# Fitting a Minibinder to a Cupin Surface

The surface covered by our binder belonged to a cupin domain-containing protein from Haloarculaceae. It had an exposed strand edge, a sheet face lined with nonpolar side chains and a neighboring helical patch, with acidic residues scattered around the rim. The binder, 70 residues long, lay across it with a short strand and three helices.

Here is the target: MKQCPYPDCAWQAIAPSTEGARQAYMTHVVDEHLLATDAISVDPFEAPPGHTSDPRSHDTAQVVIVFEGELVLHTEDASVELSTSDSMRIDAGESHYSENPGDRPCVGLRVSTPGPEFSGGIPG

And here is the starting binder: SRVFRGMSPEQRELMREFLEDMREFRREAREEYGVDIDDEEVRREVRAKYREVLYRYVEFIIELVEMLNQ

Here is the predicted structure of the unmutated complex.
Amino acid sequence: MKQCPYPDCAWQAIAPSTEGARQAYMTHVVDEHLLATDAISVDPFEAPPGHTSDPRSHDTAQVVIVFEGELVLHTEDASVELSTSDSMRIDAGESHYSENPGDRPCVGLRVSTPGPEFSGGIPG
Amino acid sequence: SRVFRGMSPEQRELMREFLEDMREFRREAREEYGVDIDDEEVRREVRAKYREVLYRYVEFIIELVEMLNQ
């Protein structure tokens, strides 16, 4: 049995098979949470070599995922180096900025709320 | 912990495919529709294409939702 991952949702998958329950769960999450509420934005980014962003904070949490290259995320508590395939959650309200100190582009994905944006949002 | 180190070869291939599909979706949206979301028919078509991408990668997206909610 699969419970909806959204905290205020009591929906559970009920199906005759494990695969049927998984498919119902995935359909529920997409249709009722991602599309109906525009609750998540998934934004590819490319940070050029030497990039440094301004300090920023956001009302909602974000996850930064590095696919190629490296990125340093600076928060008030720490400076975190993210290598290829690493990711980090930045909490809502948390002041941060990003830096690509390398000589190659950093390619990755930024996941945030609210819903879809049609821009290449570099973290920061 | 809010830092996650590494991903499996399977996760990495899935992410590569997702990034390519998202880039293509955004390219098509800009070229075919001009990203004019004030037009309701354009908005519906763009949203339908976005739904198709989300369905292909829903397991990966659920992992991302779980990371956001920790």

Every structure and binding outcome that follows came from computation, and none was measured. A script chose the swaps, and each mutant was built on, and compared with, the best design so far, which I will call the baseline.

## The strand edge and the sheet face

We began with R5M+R30L, and the predicted effect was strongly negative. Binder R5 had formed a salt bridge with target D86 and a hydrogen bond to the backbone of target E81, while binder R30, on the first helix, had no steady partner. The mutant could not be placed reliably on the target. Losing R5 seemed the likelier cause, although the swaps were not separated.

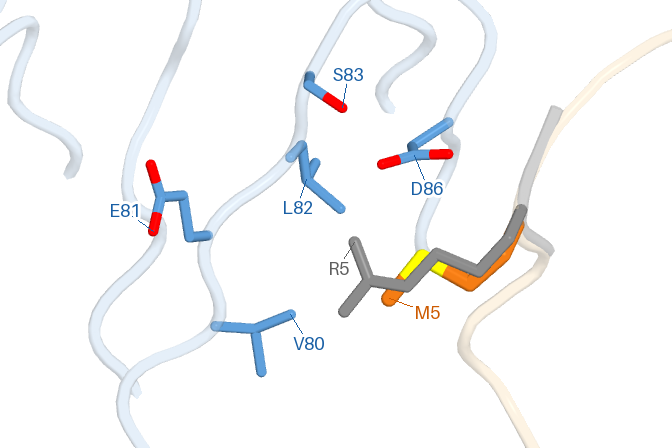
R5M is shown near target E81 and D86, with the old side chain in gray, the new one in orange and target residues in blue. Only one of the repeated predictions is pictured each time, with dashes for its possible hydrogen bonds; the text goes by what most predictions agree on, which may be fewer bonds.

L64V, on the third helix, brought a predicted gain and became the baseline. The leucine had rested against target V111, and the valine kept that contact while adding target V63 and I65. A shorter side chain thus touched more of the sheet, perhaps because it let the helix settle differently. Elsewhere, binder R23 gained a salt bridge to target E46, and binder Y55 lost its hydrogen bond to target D31.

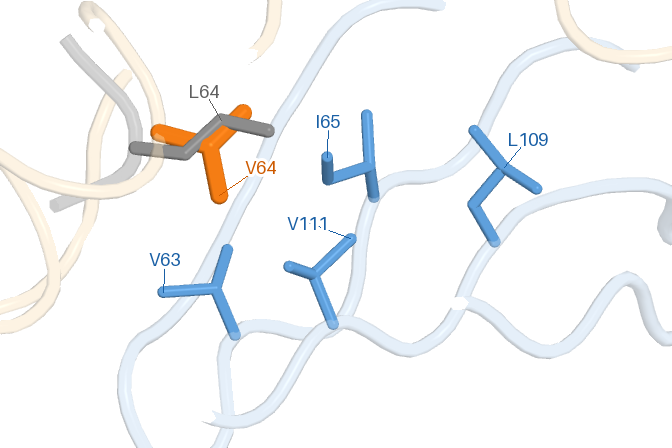
L64V is shown with target V63, I65, L109 and V111.

M15I+Y55R was predicted to strengthen binding, and both swaps were carried forward. On the first helix, isoleucine kept the methionine's contacts with target F67 and L109 but gave up I65 and G108. On the second, tyrosine had leaned on target V30, whereas arginine lay against L35 and formed a salt bridge with D31. A positive charge suited that acidic neighbor, but neither swap could be credited alone.

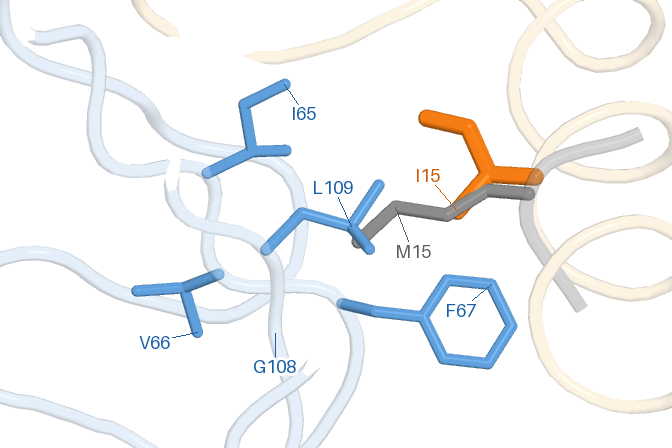
M15I is shown with target I65, F67, G108 and L109.

With R5Q+R12Q came a large predicted loss. Binder Q5 still touched target D86 but, being neutral, made no salt bridge, and the bond to the E81 backbone disappeared. Binder R12, on the first helix, had lain against target F67 and hydrogen bonded to its backbone and to S85; glutamine only grazed them. Either set of lost interactions could have been responsible.

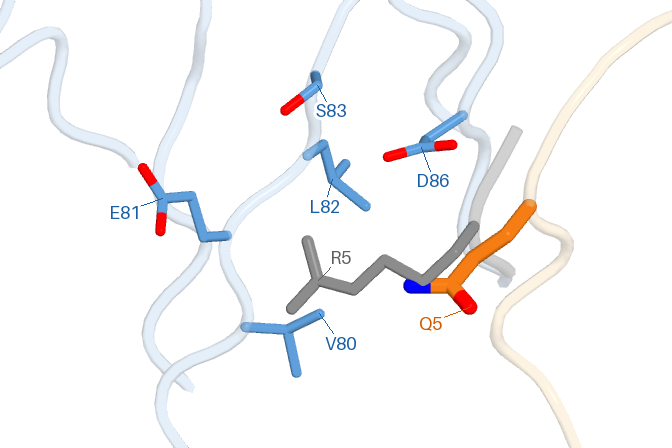
R5Q is shown with target V80, E81, L82 and D86.

## The helical patch and the sheet around target F67

V58A, on the third helix, was predicted to weaken binding. Valine had nestled against T27 and V30 on the target's helix, while alanine scarcely reached M26 and V30. The inference was that a lone methyl group left this spot underfilled.

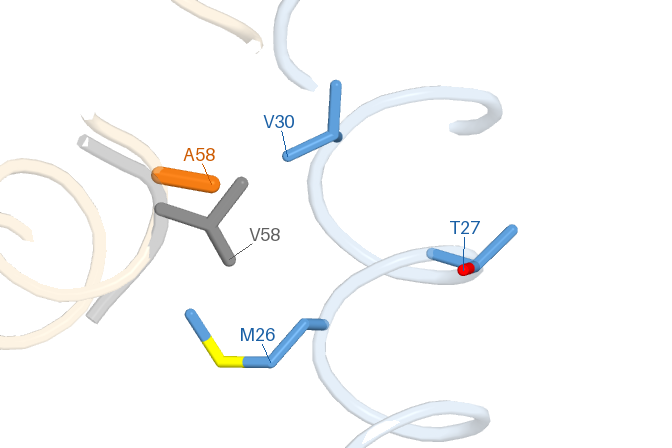
V58A is shown with target M26, T27 and V30.

For L19I+V65Y, the predicted effect was positive, and the pair joined the baseline. On the first helix, isoleucine retained target F67 and L109 and let go of P44. On the third, valine had only brushed target L34, I40 and T113, whereas tyrosine made full contact with L34 and I40. Binder Y50 also gained a hydrogen bond to target D43. The larger ring plausibly filled a gap, though its contribution was not isolated.

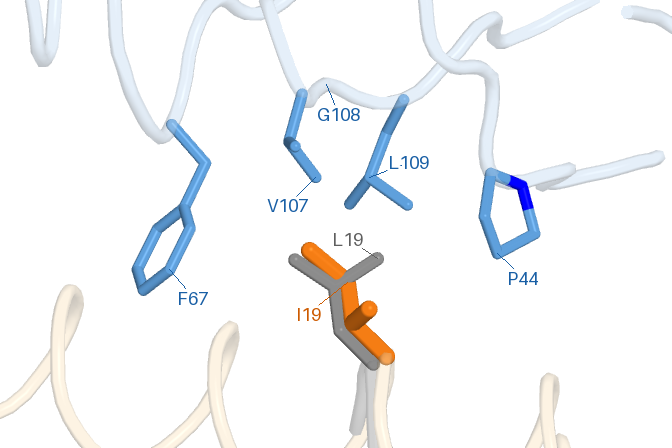
L19I is shown with target P44, F67 and L109.

R16Y gave a predicted loss. Both side chains lay against target F67, so the local contacts did not explain it. Neighboring binder I15 lost touch with target L109, which may have reflected a shift in the first helix.

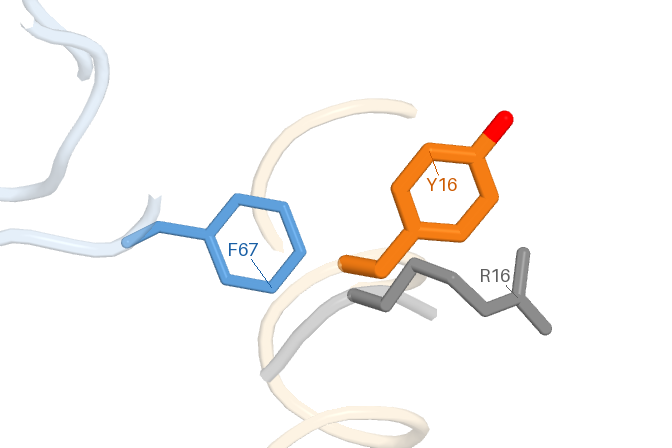
R16Y is shown beside target F67.

R12M+R47I was predicted to weaken binding greatly. Methionine stayed against target F67 and S85, but without the arginine's hydrogen bonds. On the second helix, binder R47 had contacted target E117, and isoleucine merely skimmed D38. The missing bonds might have mattered, as might placing a nonpolar group near acidic residues.

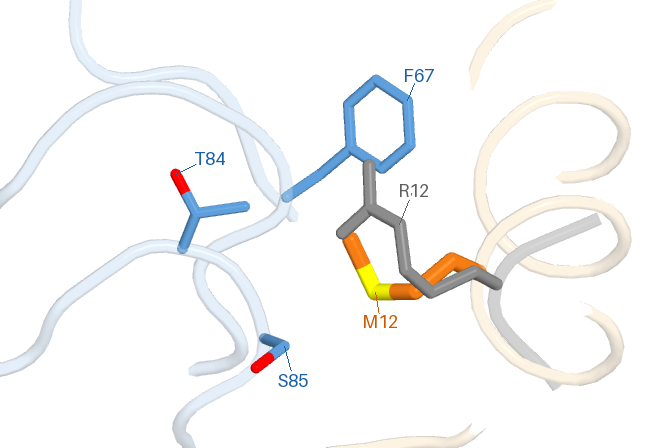
R12M is shown with target F67, T84 and S85.

## The strand pairing and the patch around target V63

The predicted effect of F4L+V35L was negative. Binder position 4 kept its backbone hydrogen bond to target S87, but leucine lacked the phenylalanine's additional packing against that residue. Position 35, in a binder loop, had no lasting target contact in either form. That pointed toward the lost ring, without excluding an effect within the binder.

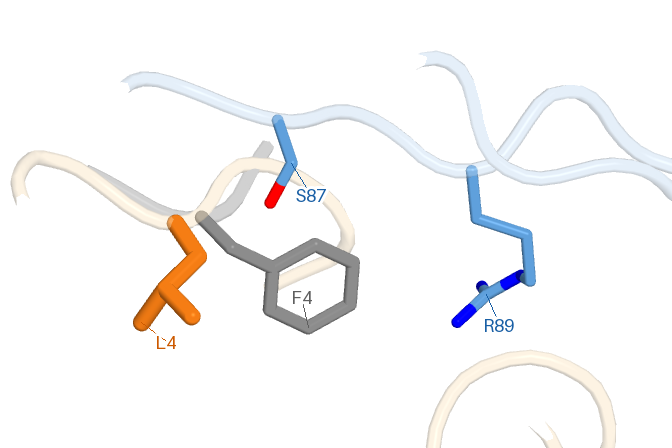
F4L is shown with target S87 and R89.

R23V+M67H produced a large predicted loss. On the first helix, valine touched target P44 in place of the arginine's salt bridge to E46. On the third, methionine had covered target V63, and histidine left that contact, making a hydrogen bond from its backbone to target R89. A charge pair and a nonpolar contact went together, so the blame could not be divided.

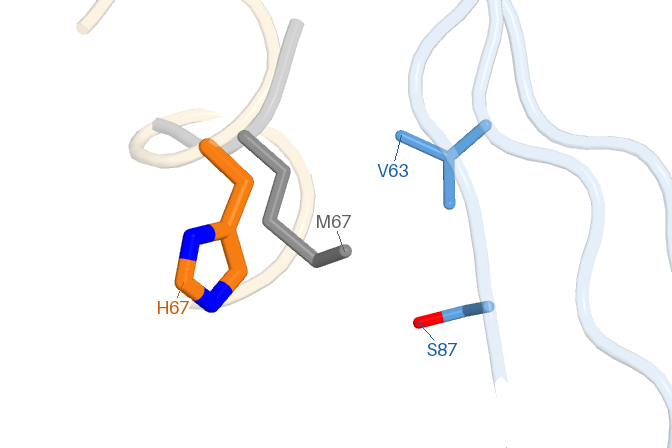
M67H is shown with target V63 and S87.

For R12Q+M67Y, the predicted effect was sharply negative. Binder Y67 preserved the contact with target V63 and added R89, while binder Q12 lost target F67 and hardly reached S85. The contacts made position 12 the likelier culprit, although a rigid ring at 67 could have carried its own cost.

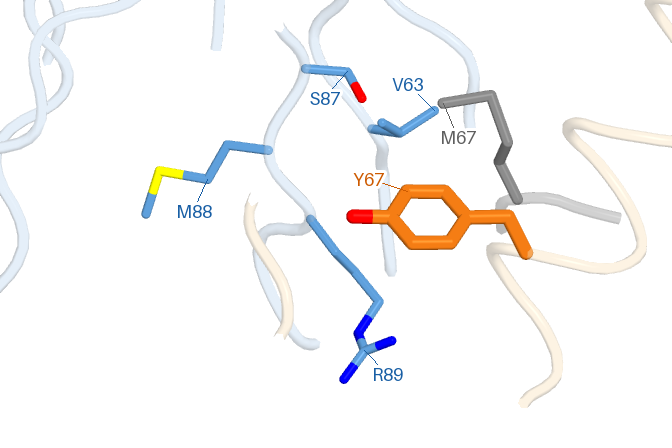
M67Y is shown with target V63, S87, M88 and R89.

L68W was predicted to weaken binding substantially. Near the end of the third helix, leucine had sat among target I40, A61, Q62, V63, V111 and S112, its backbone hydrogen bonded to R89. Tryptophan kept most of those neighbors and reached T113, but lost Q62 and the hydrogen bond. Farther back, binder E59 lost its salt bridge to target R22, and binder I61 and I62 also shed contacts. The bulky ring probably pushed the helix out of position.

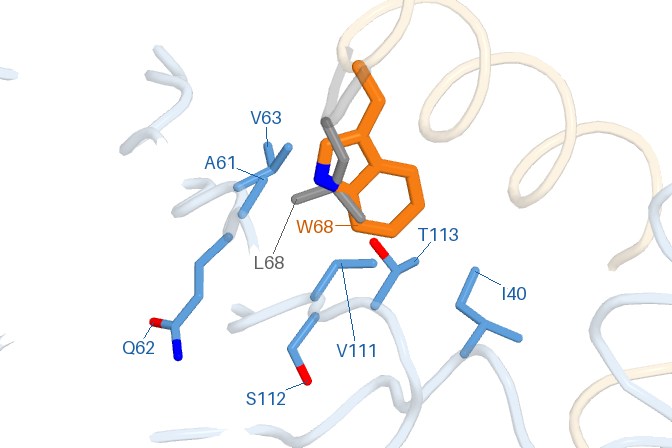
L68W is shown with target I40, A61, V63, V111 and T113.

## The sheet face and its polar borders

R12F+R26N left predicted binding about the same and was not kept. Phenylalanine lay against target F67 without the arginine's hydrogen bonds. Farther along the first helix, asparagine lost the bond that binder R26 had made to the target P44 backbone, and only brushed that residue. So R12's hydrogen bonds were dispensable in this pairing. Perhaps contact between aromatic rings compensated in a way that glutamine and methionine could not.

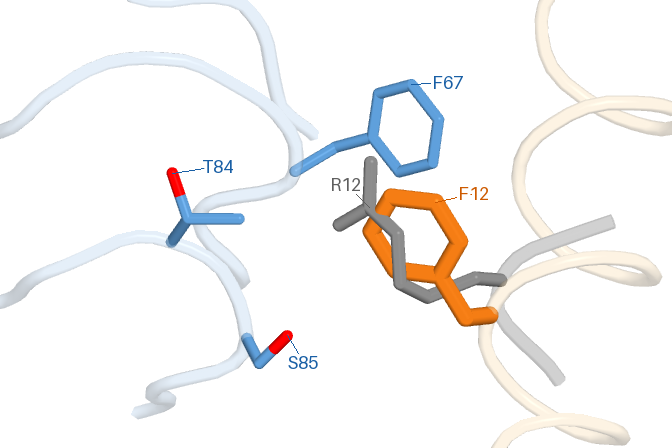
R12F is shown with target F67, T84 and S85.

V3H+L68Y led to a large predicted loss. On the binder strand, histidine kept target V80 but exchanged M88 for L82, and nearby binder R5 lost its bond to the target E81 backbone. Tyrosine at 68 lost target I40 and the backbone bond to R89. This fitted the idea that large rings suited position 68 poorly, though the more polar histidine may have contributed.

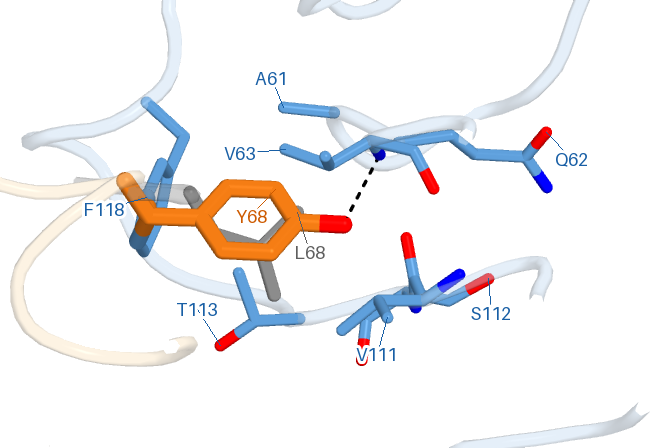
L68Y is shown with target A61, Q62, V63, V111 and S112.

R51N, on the second helix, was predicted to be roughly neutral, and the baseline stood. Asparagine still touched target L35 but gave up a hydrogen bond to its backbone and a salt bridge with D38. Binder R47 formed new hydrogen bonds to target S41 and the I40 backbone, possibly offsetting the loss.

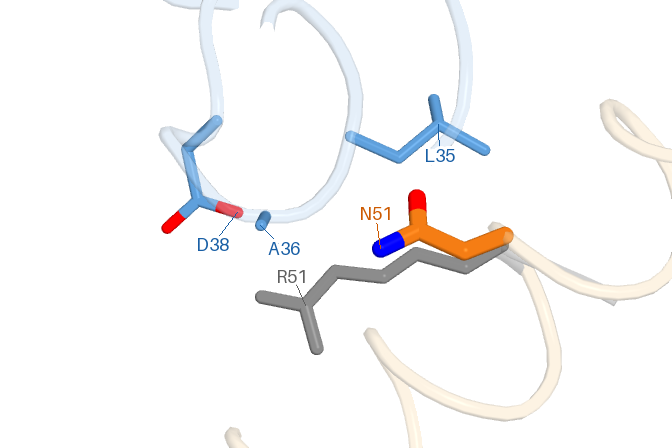
R51N is shown with target L35, A36 and D38.

## The binder's N-terminus and the periphery

R2M made no appreciable difference to predicted binding and was not adopted. In the loop before the binder strand, methionine kept both the backbone pairing and the packing with target R89, while losing M88 and the salt bridge to E94. Binder S1 picked up hydrogen bonds to target D91 and E94. The charge at position 2 thus appeared replaceable.

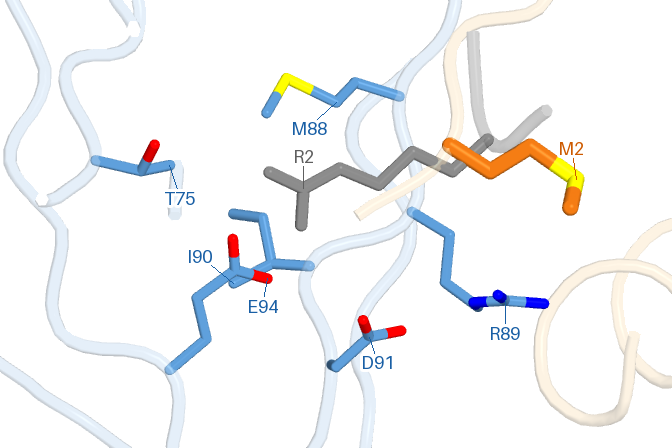
R2M is shown with target M88, R89, D91 and E94.

F4N came out as a predicted loss. Like leucine earlier, asparagine preserved the backbone bond to target S87 but not the ring's contact with it. This time the swap stood alone, which supported a role for the phenylalanine side chain beyond the strand pairing.

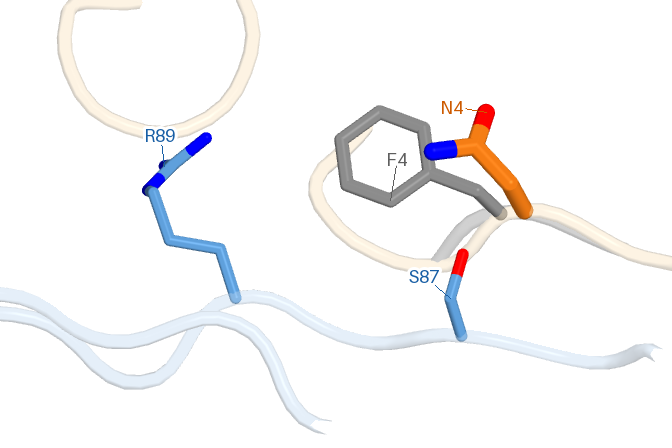
F4N is shown with target S87 and R89.

With R30H, predicted binding was essentially unchanged, and so the baseline stayed. Neither side chain engaged the target consistently from this spot on the first helix. That tolerance fitted the suspicion that R5M had driven the loss in R5M+R30L, though histidine was an imperfect stand-in for leucine.

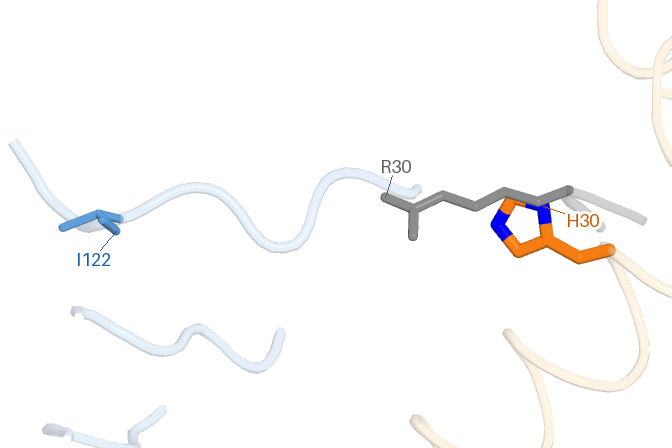
R30H is shown with target I122.

R2N had a negative predicted effect. Asparagine retained the pairing and contact with target R89, even adding a hydrogen bond to its backbone, but lost M88 and the E94 salt bridge. Methionine had lost those too without penalty, so charge alone was no explanation. A long, flexible side chain may have been what mattered.

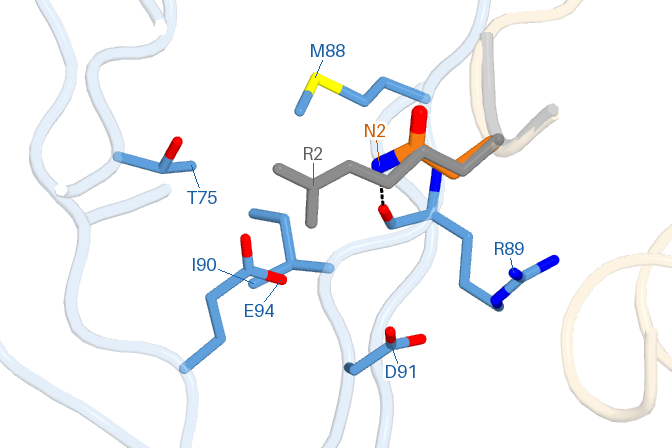
R2N is shown with target M88, R89, I90 and E94.

## The whole interface

The best design overall carried L64V, M15I+Y55R and L19I+V65Y. Together they gave a large predicted gain over the start, with a confidently modelled interface.

Its sequence was: SRVFRGMSPEQRELIREFIEDMREFRREAREEYGVDIDDEEVRREVRAKYREVLRRYVEFIIEVYEMLNQ

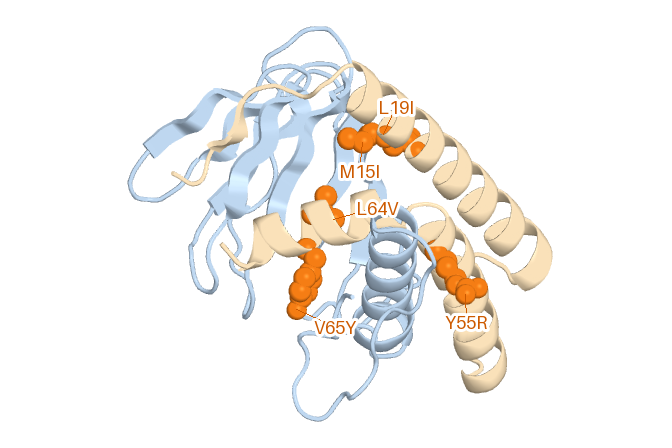
The final complex is shown with the target in pale blue, the binder in pale orange and the side chains that differ from the start as orange spheres.

So what did this target want? Along the strand edge, the predictions favored backbone pairing with target S85, S87 and R89, supported by a long side chain at binder position 2, phenylalanine at 4 and probably arginine at 5, facing target D86. Beside target F67, they favored arginine over tyrosine at binder position 16, and arginine or possibly phenylalanine at 12.

On the sheet face, they favored moderately sized nonpolar side chains: binder V64 and L68 most clearly, with I15, I19 and M67 supported only by paired swaps. At the helical patch, they favored valine over alanine at 58 and, again from paired swaps, arginine at 55 for target D31 and tyrosine at 65 for target L34 and I40. Binder positions 30 and 51 looked more forgiving.

The things to avoid, by these predictions, were large rings at binder position 68, shrinking 58, putting asparagine at 2 or 4, and probably removing the charge at 5 or placing glutamine or methionine at 12.